The surface of the RNA-binding protein KhpA that this nanobody covers is mostly helical. Aliphatic side chains, a methionine and a tyrosine make up much of it, with a few hydroxyl and charged groups among them. All structures and binding effects described here are computed, and none has been measured in an experiment.

Target sequence: MRDLTELVHYIAASMVDDPSQVRVSVRRGPETTYLIHVAPGEEGRVIGRQGRIIQAIRTVARTVAEPRSRVQVDVAAPKKAA

Starting nanobody: EVQLVESGGGVVQPGGSLRLSCAASGSIGRVIVSAWYRQAPGKQRELVALIAANGKIISADSVKGRFTISRVNAKDTVYLQMNSLRPEDTALYYCYMLDRRGGDFREYWGQGTLVTVSS

Modelled complex:
Amino acid sequence: MRDLTELVHYIAASMVDDPSQVRVSVRRGPETTYLIHVAPGEEGRVIGRQGRIIQAIRTVARTVAEPRSRVQVDVAAPKKAA
Amino acid sequence: EVQLVESGGGVVQPGGSLRLSCAASGSIGRVIVSAWYRQAPGKQRELVALIAANGKIISADSVKGRFTISRVNAKDTVYLQMNSLRPEDTALYYCYMLDRRGGDFREYWGQGTLVTVSS
């Protein structure tokens, strides 16, 4: 199975002000989900207007994934304060 | 208006080599990902090789050790060196670029260049 963590991280980090807080976690199951974590308040930079940026990331990830792999890419919900 | 122009396709015998080129015409921003995909008749389009601007390379297992993707600077030309070609490599090869312009991304696809490997 091809691991897309570094690629997804690279693309997401290119869109935010604080790339040092960008992290990608992987959840395995019937499909592999790459979950993008960013600094609080920067989720919209990775999602983009009308989802244009997250959709571009999804397109790249799906075309890079192995032909029969099911791949999802999502942005993590903001963390709770404290 | 940006167009990707592929070149270098052709007919070659098994074991031969080809070098594909892809150049962007027009105004391009900062290309963060360049890639080659291929599609054989009756099959889905598949990744051949990808290079990110940070130097990360991803290649399909079927071409590892035989194909090498490279780029000349950040913005306008990507190559695919194809060695030890096999009949299974016969396909239409497409160039792809993910270009960052301002606060957005633009995706560009070439029209494709045909590679035929036949004995």

At the start, CDR1 rests on target Tyr10 and Ile11, and CDR2 lies mainly along target Glu6, Leu7 and Tyr10. CDR3 covers the patch around target Met15, Ile53 and Ala56, while the framework meets target Thr63 and Val64. Each design is made from the baseline, the best sequence so far, and compared with it. Mutations are always in the binder.

With Ala52Leu, in CDR2, the modelled interface improves. Alanine touches only target Tyr10, whereas leucine keeps that contact and also reaches target Leu7. The longer nonpolar side chain probably fills space that a methyl group leaves open. Binder Ala53 also settles against the tyrosine, while binder Glu107 loses contact with target Thr59. This design becomes the baseline.

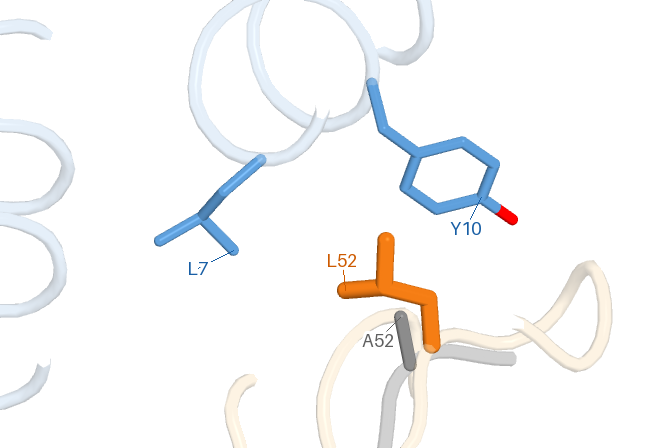
Ala52Leu is shown with the old side chain in gray, the new one in orange, and target Leu7 and Tyr10 in blue. Each close-up shows one of several predicted models, with close polar atoms joined by dashes; only those that persist from model to model count as bonds in the text.

Phe105Leu, in CDR3, is expected to enhance affinity greatly. Phenylalanine lies against target Ile11, Met15 and Ile53; leucine trades the first of these for target Ala56, and binder Glu107 regains target Thr59. Both side chains are hydrophobic, so the gain more likely comes from shape, with a branched aliphatic group fitting this patch better than a broad, flat ring. Leu105 is carried forward.

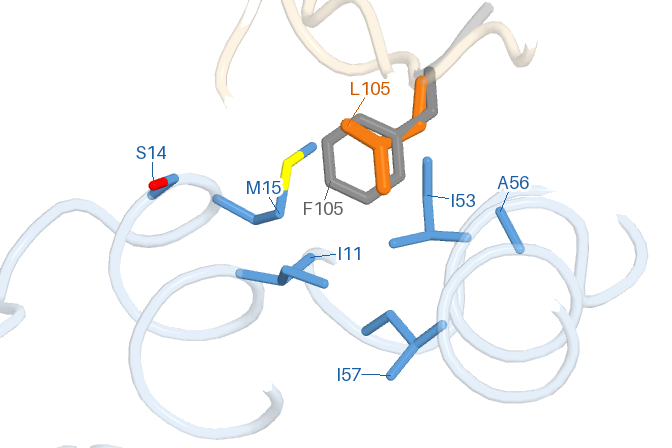
Phe105Leu is shown among target Ile11, Ser14, Met15, Ile53, Ala56 and Ile57.

Leu52Ile + Asn54Asp + Leu105Ala ranks worse than the baseline. In CDR2, Ile52 touches target Leu7 and Tyr10, and Asp54 stays on that tyrosine but lacks the backbone hydrogen bond that Asn54 makes to it. In CDR3, Ala105 still meets target Met15 and Ile53 but falls short of Ala56. An underfilled hydrophobic patch and a new charge beside the aromatic ring are both plausible costs, and this design cannot separate them. None of the mutations is kept.

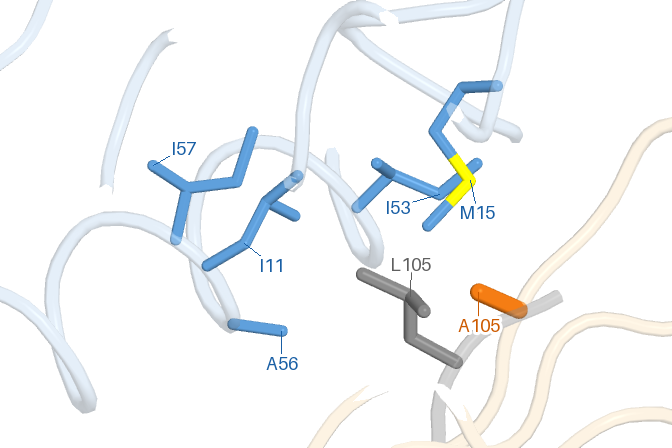
Leu105Ala is shown with target Ile11, Met15, Ile53, Ala56 and Ile57.

Leu98Phe, in CDR3, gives a poorer predicted binder. The ring retains leucine's contacts with target Ile11 and Val60 and adds target Ala56. Some packing is gained elsewhere too, but binder Ile32 and Val33 both come off target Ile11, and binder Tyr37 loses its hydrogen bond to target Thr63. The extra bulk seems to be accommodated at the expense of existing interactions. Leu98 stays.

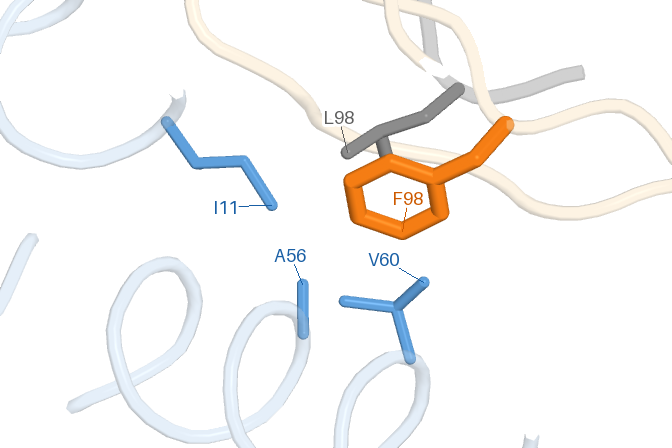
Leu98Phe is shown beside target Ile11, Ala56 and Val60.

Ile32Leu + Ala53Gly + Glu107Gln is predicted to boost binding. In CDR1, Ile32 touches only target Ile11 in the baseline, whereas Leu32 spreads across target Tyr10, Ile11 and Ser14. The other mutations loosen contacts: Gly53 only grazes target Tyr10, and the neutral Gln107 only grazes target Thr59 and its neighbours. Target Leu7 is now met by binder Leu52 instead of Leu50, and binder Asn54 loses its backbone hydrogen bond. The wider reach of Leu32 is an appealing explanation, but the gain can be assigned only to the combination. All three mutations enter the baseline.

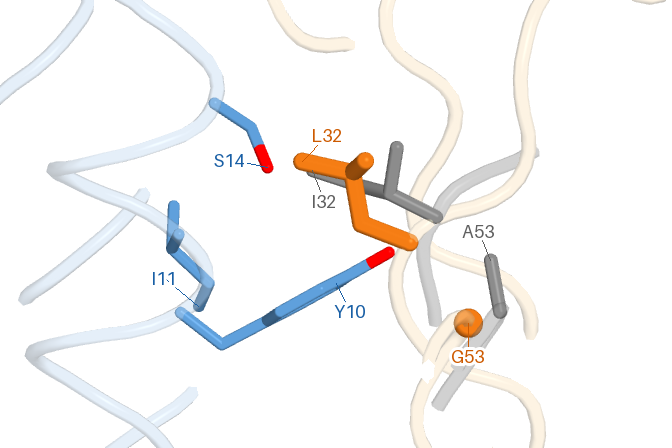
Ile32Leu and Ala53Gly are shown with target Tyr10, Ile11 and Ser14.

With Asn54Leu, the modelled interface deteriorates. Either side chain lies on target Tyr10, so the added hydrophobicity finds no new partner. Meanwhile binder Val33 loses target Ile11, and binder Tyr96 loses target Val60. A small polar residue may suit this part of the CDR2 loop better, and Asn54 is retained.

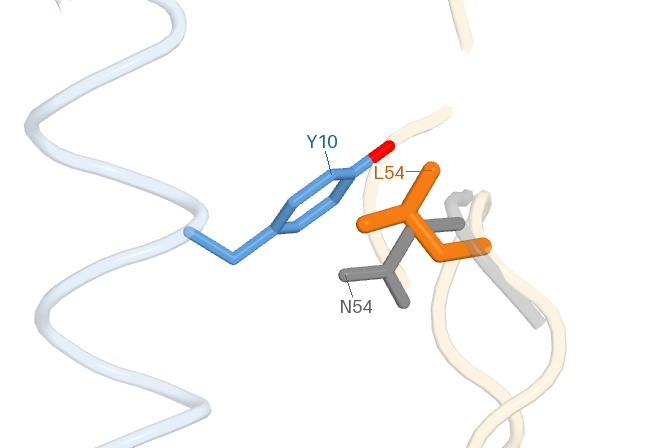
Asn54Leu is shown next to target Tyr10.

Leu52Tyr is expected to reduce affinity. Tyrosine keeps the contacts with target Leu7 and Tyr10, adds target Glu6 and forms a hydrogen bond to the backbone of target Leu7. Binder Gly53 and Asn54 also gain backbone hydrogen bonds to target Tyr10. Farther away, however, binder Val33 and Tyr96 part from target Ile11 and Val60, respectively. The local polar gains apparently do not repay that lost nonpolar packing, and the baseline stands.

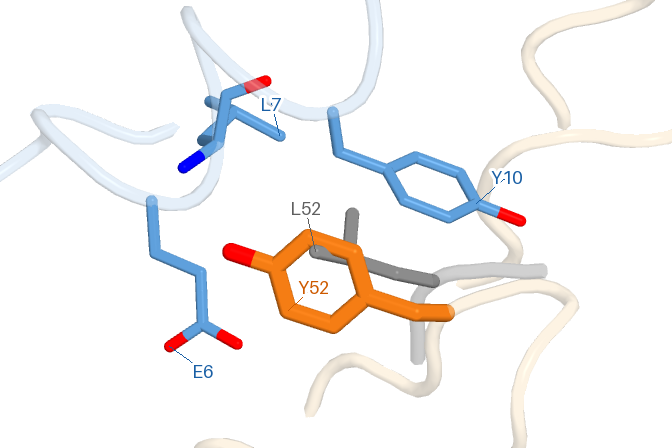
Leu52Tyr is shown with target Glu6, Leu7 and Tyr10.

Ile58Glu, in CDR2, ranks worse. Isoleucine only brushes target Arg2 and Val64, and glutamate finds no lasting partner at all, forming no salt bridge with the arginine. Binder Leu52 also loses target Leu7, although Asn54 regains its backbone hydrogen bond. An unpaired carboxylate near a partly nonpolar surface may be the cost. The mutation is dropped.

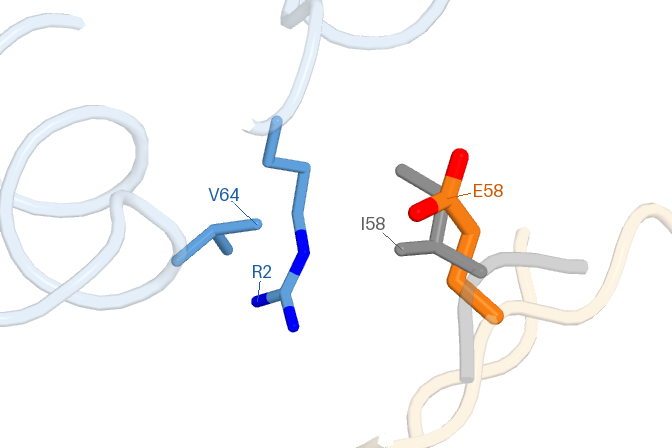
Ile58Glu is shown with target Arg2 and Val64.

Leu50Pro + Gly53Lys + Tyr96Phe is a far poorer predicted binder and is discarded. Pro50 gives up leucine's light touch on target Leu7 and Val64, and binder Leu52 slips off target Leu7. Lys53 remains as marginal to target Tyr10 as glycine is, and Phe96 keeps tyrosine's contact with target Val60. These modest changes do not explain so large a decline. Proline restricts the backbone and lacks an amide hydrogen, so it may disturb the strand leading into CDR2, but it is not tested alone.

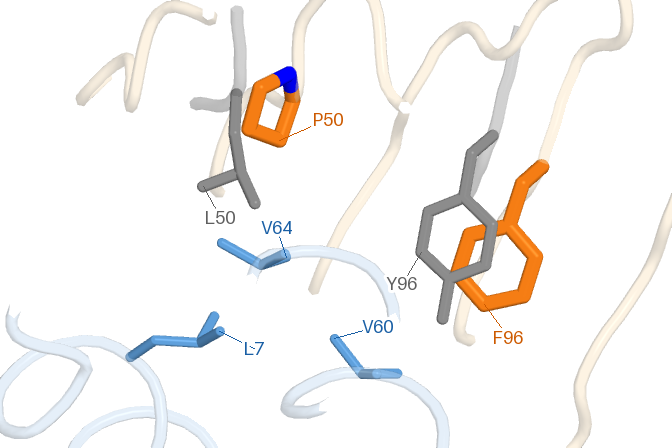
Tyr96Phe and Leu50Pro are shown with target Leu7, Val60 and Val64.

Gly53Leu is predicted to diminish binding. Leucine makes a real contact with target Tyr10, which glycine hardly reaches, but binder Leu32 loses target Ile11 and binder Leu52 loses target Leu7. Another large side chain around the tyrosine may crowd those already there. Gly53 remains in the baseline.

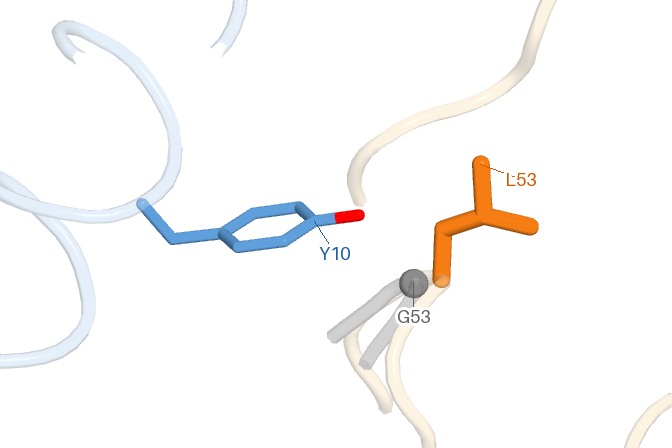
Gly53Leu is shown beside target Tyr10.

Asn54Phe ranks worse and is not kept. The ring sits against target Tyr10, as asparagine does, and binder Gly53 gains a backbone hydrogen bond there. In exchange, binder Val33 leaves target Ile11 and binder Leu52 leaves target Leu7. Both hydrophobic replacements at position 54 cost the Val33 contact, which suggests that bulk here unsettles the neighbouring loop.

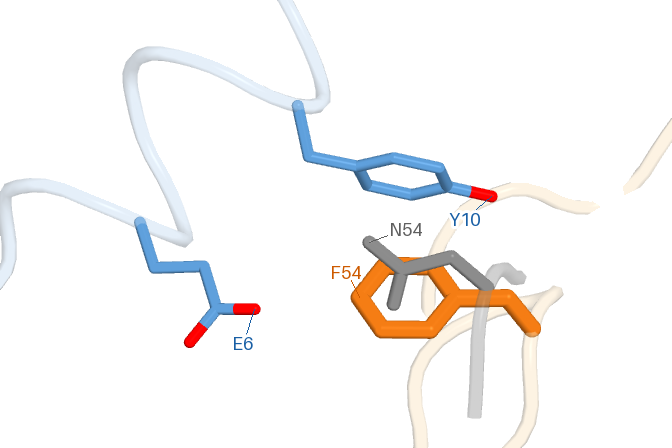
Asn54Phe is shown with target Glu6 and Tyr10.

Leu52Lys is expected to reduce affinity. Lysine still lies along target Leu7 and Tyr10 and adds a salt bridge to target Glu6, while binder Gly53 gains a backbone hydrogen bond, so the contacts alone do not account for the result. Partly burying a charge may cost more than the bridge returns, especially as binder Lys56 already pairs with that glutamate. Leu52 stays.

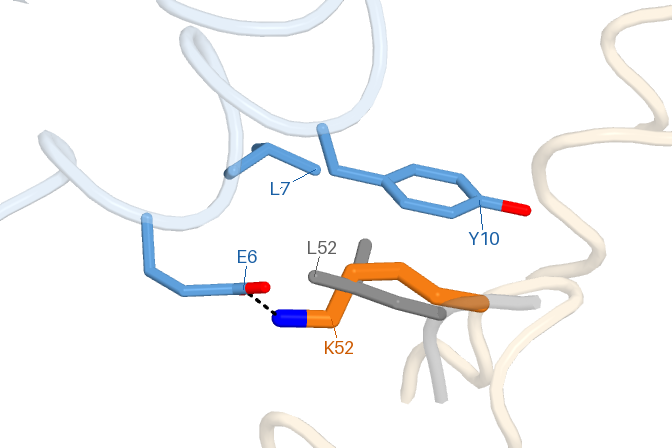
Leu52Lys is shown with target Glu6, Leu7 and Tyr10.

With Lys56Thr + Ile58Gly + Leu105Ala, the modelled interface deteriorates. Thr56 replaces the salt bridge to target Glu6 with a hydrogen bond, Gly58 merely skims target Met1, and Ala105 holds target Met15 but neither Ile53 nor Ala56. The nanobody shifts on the surface, with binder Leu98 and Gln107 moving onto target Ala56 and binder Leu32 leaving target Ile11. Any of the shortened side chains could contribute, though both designs containing Ala105 lose contacts in the same patch. The baseline is unchanged.

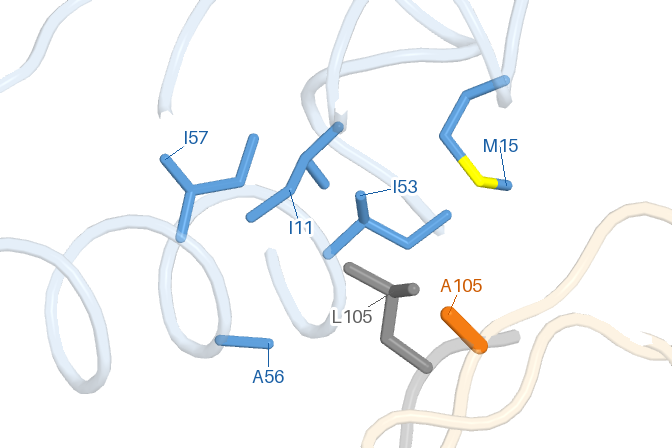
Leu105Ala is shown among target Ile11, Met15, Ile53, Ala56 and Ile57.

Ile58Met leaves predicted binding about the same. Methionine rests against target Arg2, which isoleucine only brushes, with no evident benefit. This peripheral position seems to accept another nonpolar side chain more readily than it accepts glutamate. The baseline keeps Ile58.

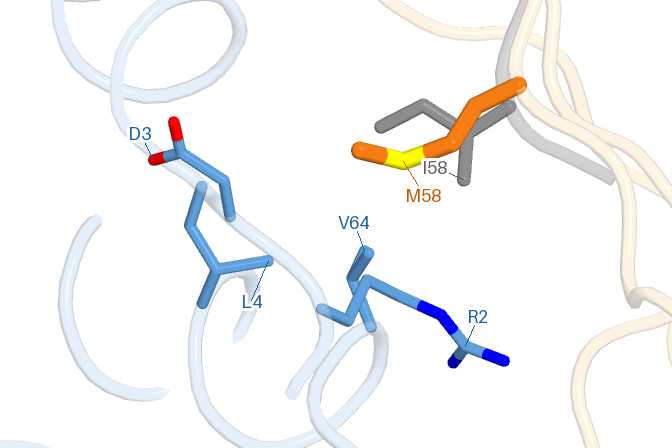
Ile58Met is shown with target Arg2, Asp3, Leu4 and Val64.

Leu52Glu + Tyr96Arg + Leu98Phe makes a poorer predicted binder. Glu52 takes over leucine's contacts with target Leu7 and Tyr10, putting a negative charge on a largely nonpolar spot near target Glu6. Arg96 exchanges packing against target Val60 for a hydrogen bond to target Thr63, and Phe98 meets target Thr59 and Val60 instead of Ile11. Binder Leu32 and Leu105 also lose target Ile11 and Met15, respectively. Weaker hydrophobic coverage is a likely cause, though no single mutation can be blamed. The design is set aside.

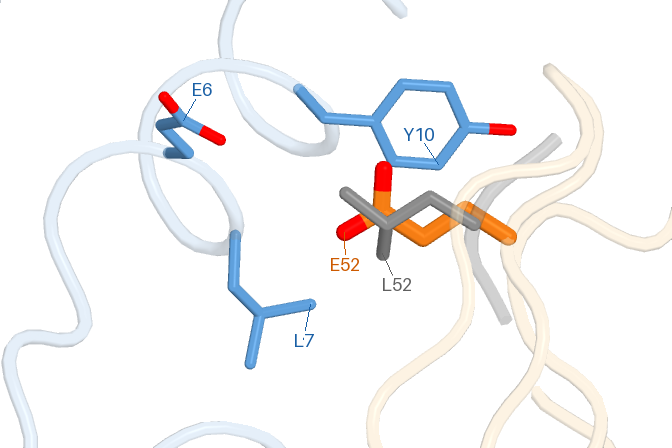
Leu52Glu is shown with target Glu6, Leu7 and Tyr10.

Leu50Phe + Leu98Val + Leu105Ile ranks about level with the baseline. Phe50 makes firmer contact with target Val64, Val98 meets target Val60 in place of Ile11, and Ile105 keeps target Met15 and Ala56 but loses Ile53. At target Thr63, packing from binder Tyr96 and Trp109 replaces the hydrogen bond and packing from binder Tyr37. Gains and losses may cancel in this all-hydrophobic exchange, which is not carried forward.

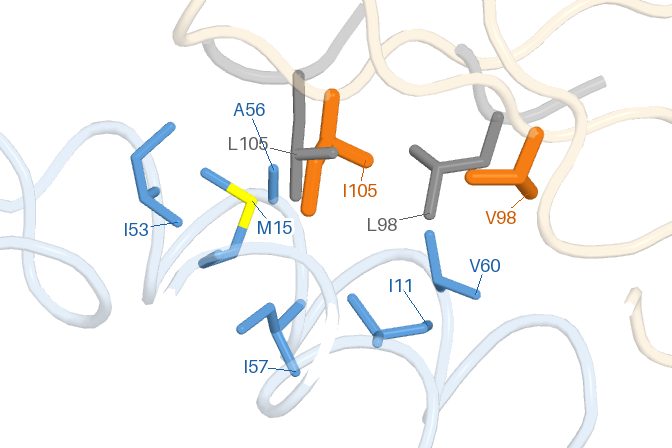
Leu105Ile and Leu98Val are shown with target Ile11, Met15, Ile53, Ala56, Ile57 and Val60.

Leu105Phe, a return to the starting residue, is predicted to diminish binding sharply. The ring keeps target Met15 and Ala56 but touches target Ile11 instead of Ile53. Leucine is thus strongly favored over phenylalanine in two different backgrounds. In both, the ring contacts target Ile11 and misses part of the patch that leucine covers, which supports a difference in fit. Leu105 stays.

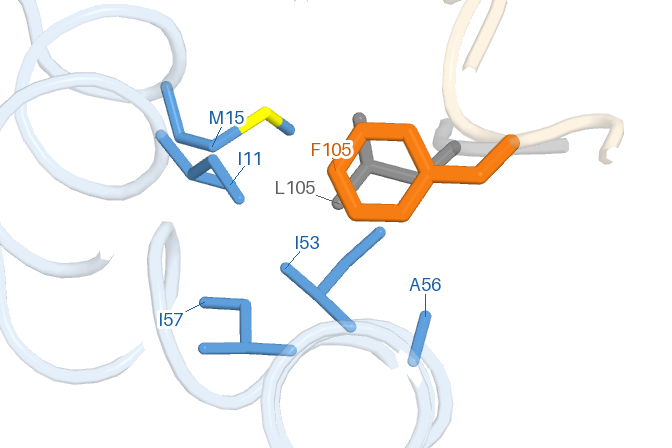
Leu105Phe is shown with target Ile11, Met15, Ile53, Ala56 and Ile57.

Arg30Lys, in CDR1, leaves the modelled interface essentially unchanged. Arginine makes only glancing contact with target Ser14, and lysine does the same with target Tyr10. A swap that preserves charge at the rim probably has little to alter, and Arg30 is retained.

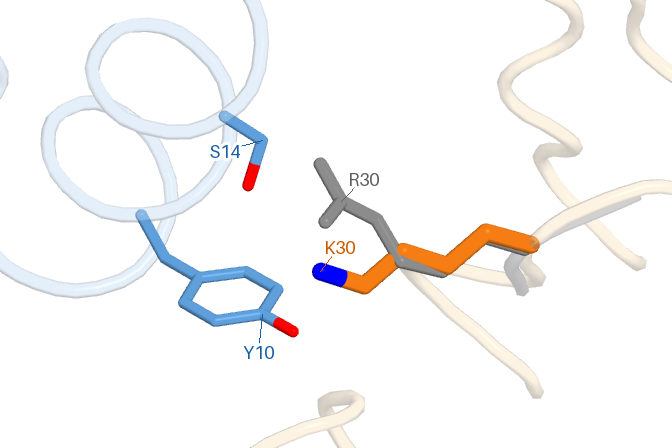
Arg30Lys is shown with target Tyr10 and Ser14.

The best design overall is Ile32Leu + Ala52Leu + Ala53Gly + Phe105Leu + Glu107Gln. It is a far better predicted binder than the starting nanobody, and its interface is modelled with confidence.

Final nanobody: EVQLVESGGGVVQPGGSLRLSCAASGSIGRVLVSAWYRQAPGKQRELVALILGNGKIISADSVKGRFTISRVNAKDTVYLQMNSLRPEDTALYYCYMLDRRGGDLRQYWGQGTLVTVSS

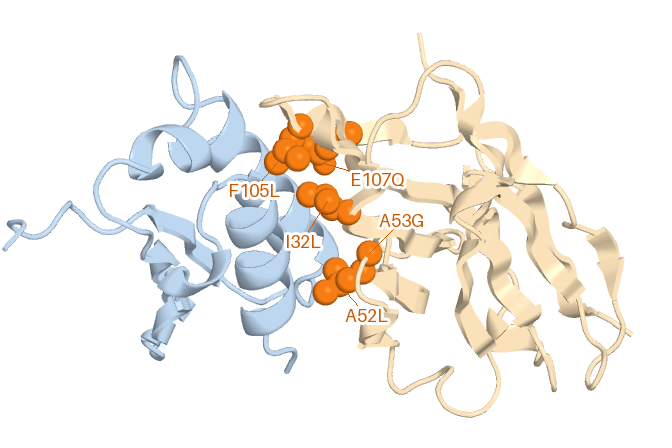
The whole final complex is shown with the target in pale blue, the binder in pale orange, and the side chains that differ from the start as orange spheres.

On this face of KhpA, the predictions favor medium-sized aliphatic side chains at the main packing positions. The clearest case is binder Leu105 against target Met15, Ile53 and Ala56, followed by binder Leu52 against target Leu7 and Tyr10. Binder Leu32, Val33 and Leu98 cover target Ile11, although Leu32 is supported only in combination with Gly53 and Gln107. Binder Tyr96 and Leu47 extend the nonpolar contact to target Val60 and Val64. Around this core, the best model keeps salt bridges from binder Lys56 to target Glu6 and from binder Asp104 to target Arg52. It also keeps hydrogen bonds from binder Tyr37 to target Thr63 and from binder Arg100 to the backbone of target Ser14. None of these polar links is tested in isolation.

The predictions disfavor phenylalanine at binder positions 98 and 105, tyrosine or lysine at 52, glutamate at 58, and bulky hydrophobic residues at 53 and 54, where glycine and asparagine fare better. Alanine at 105 and proline at 50 are also suspect, though they appear only alongside other mutations. An added contact or salt bridge is not enough in these models, which tend to favor side chains that fit their own patch while leaving the packing on target Leu7, Ile11 and Val60 in place.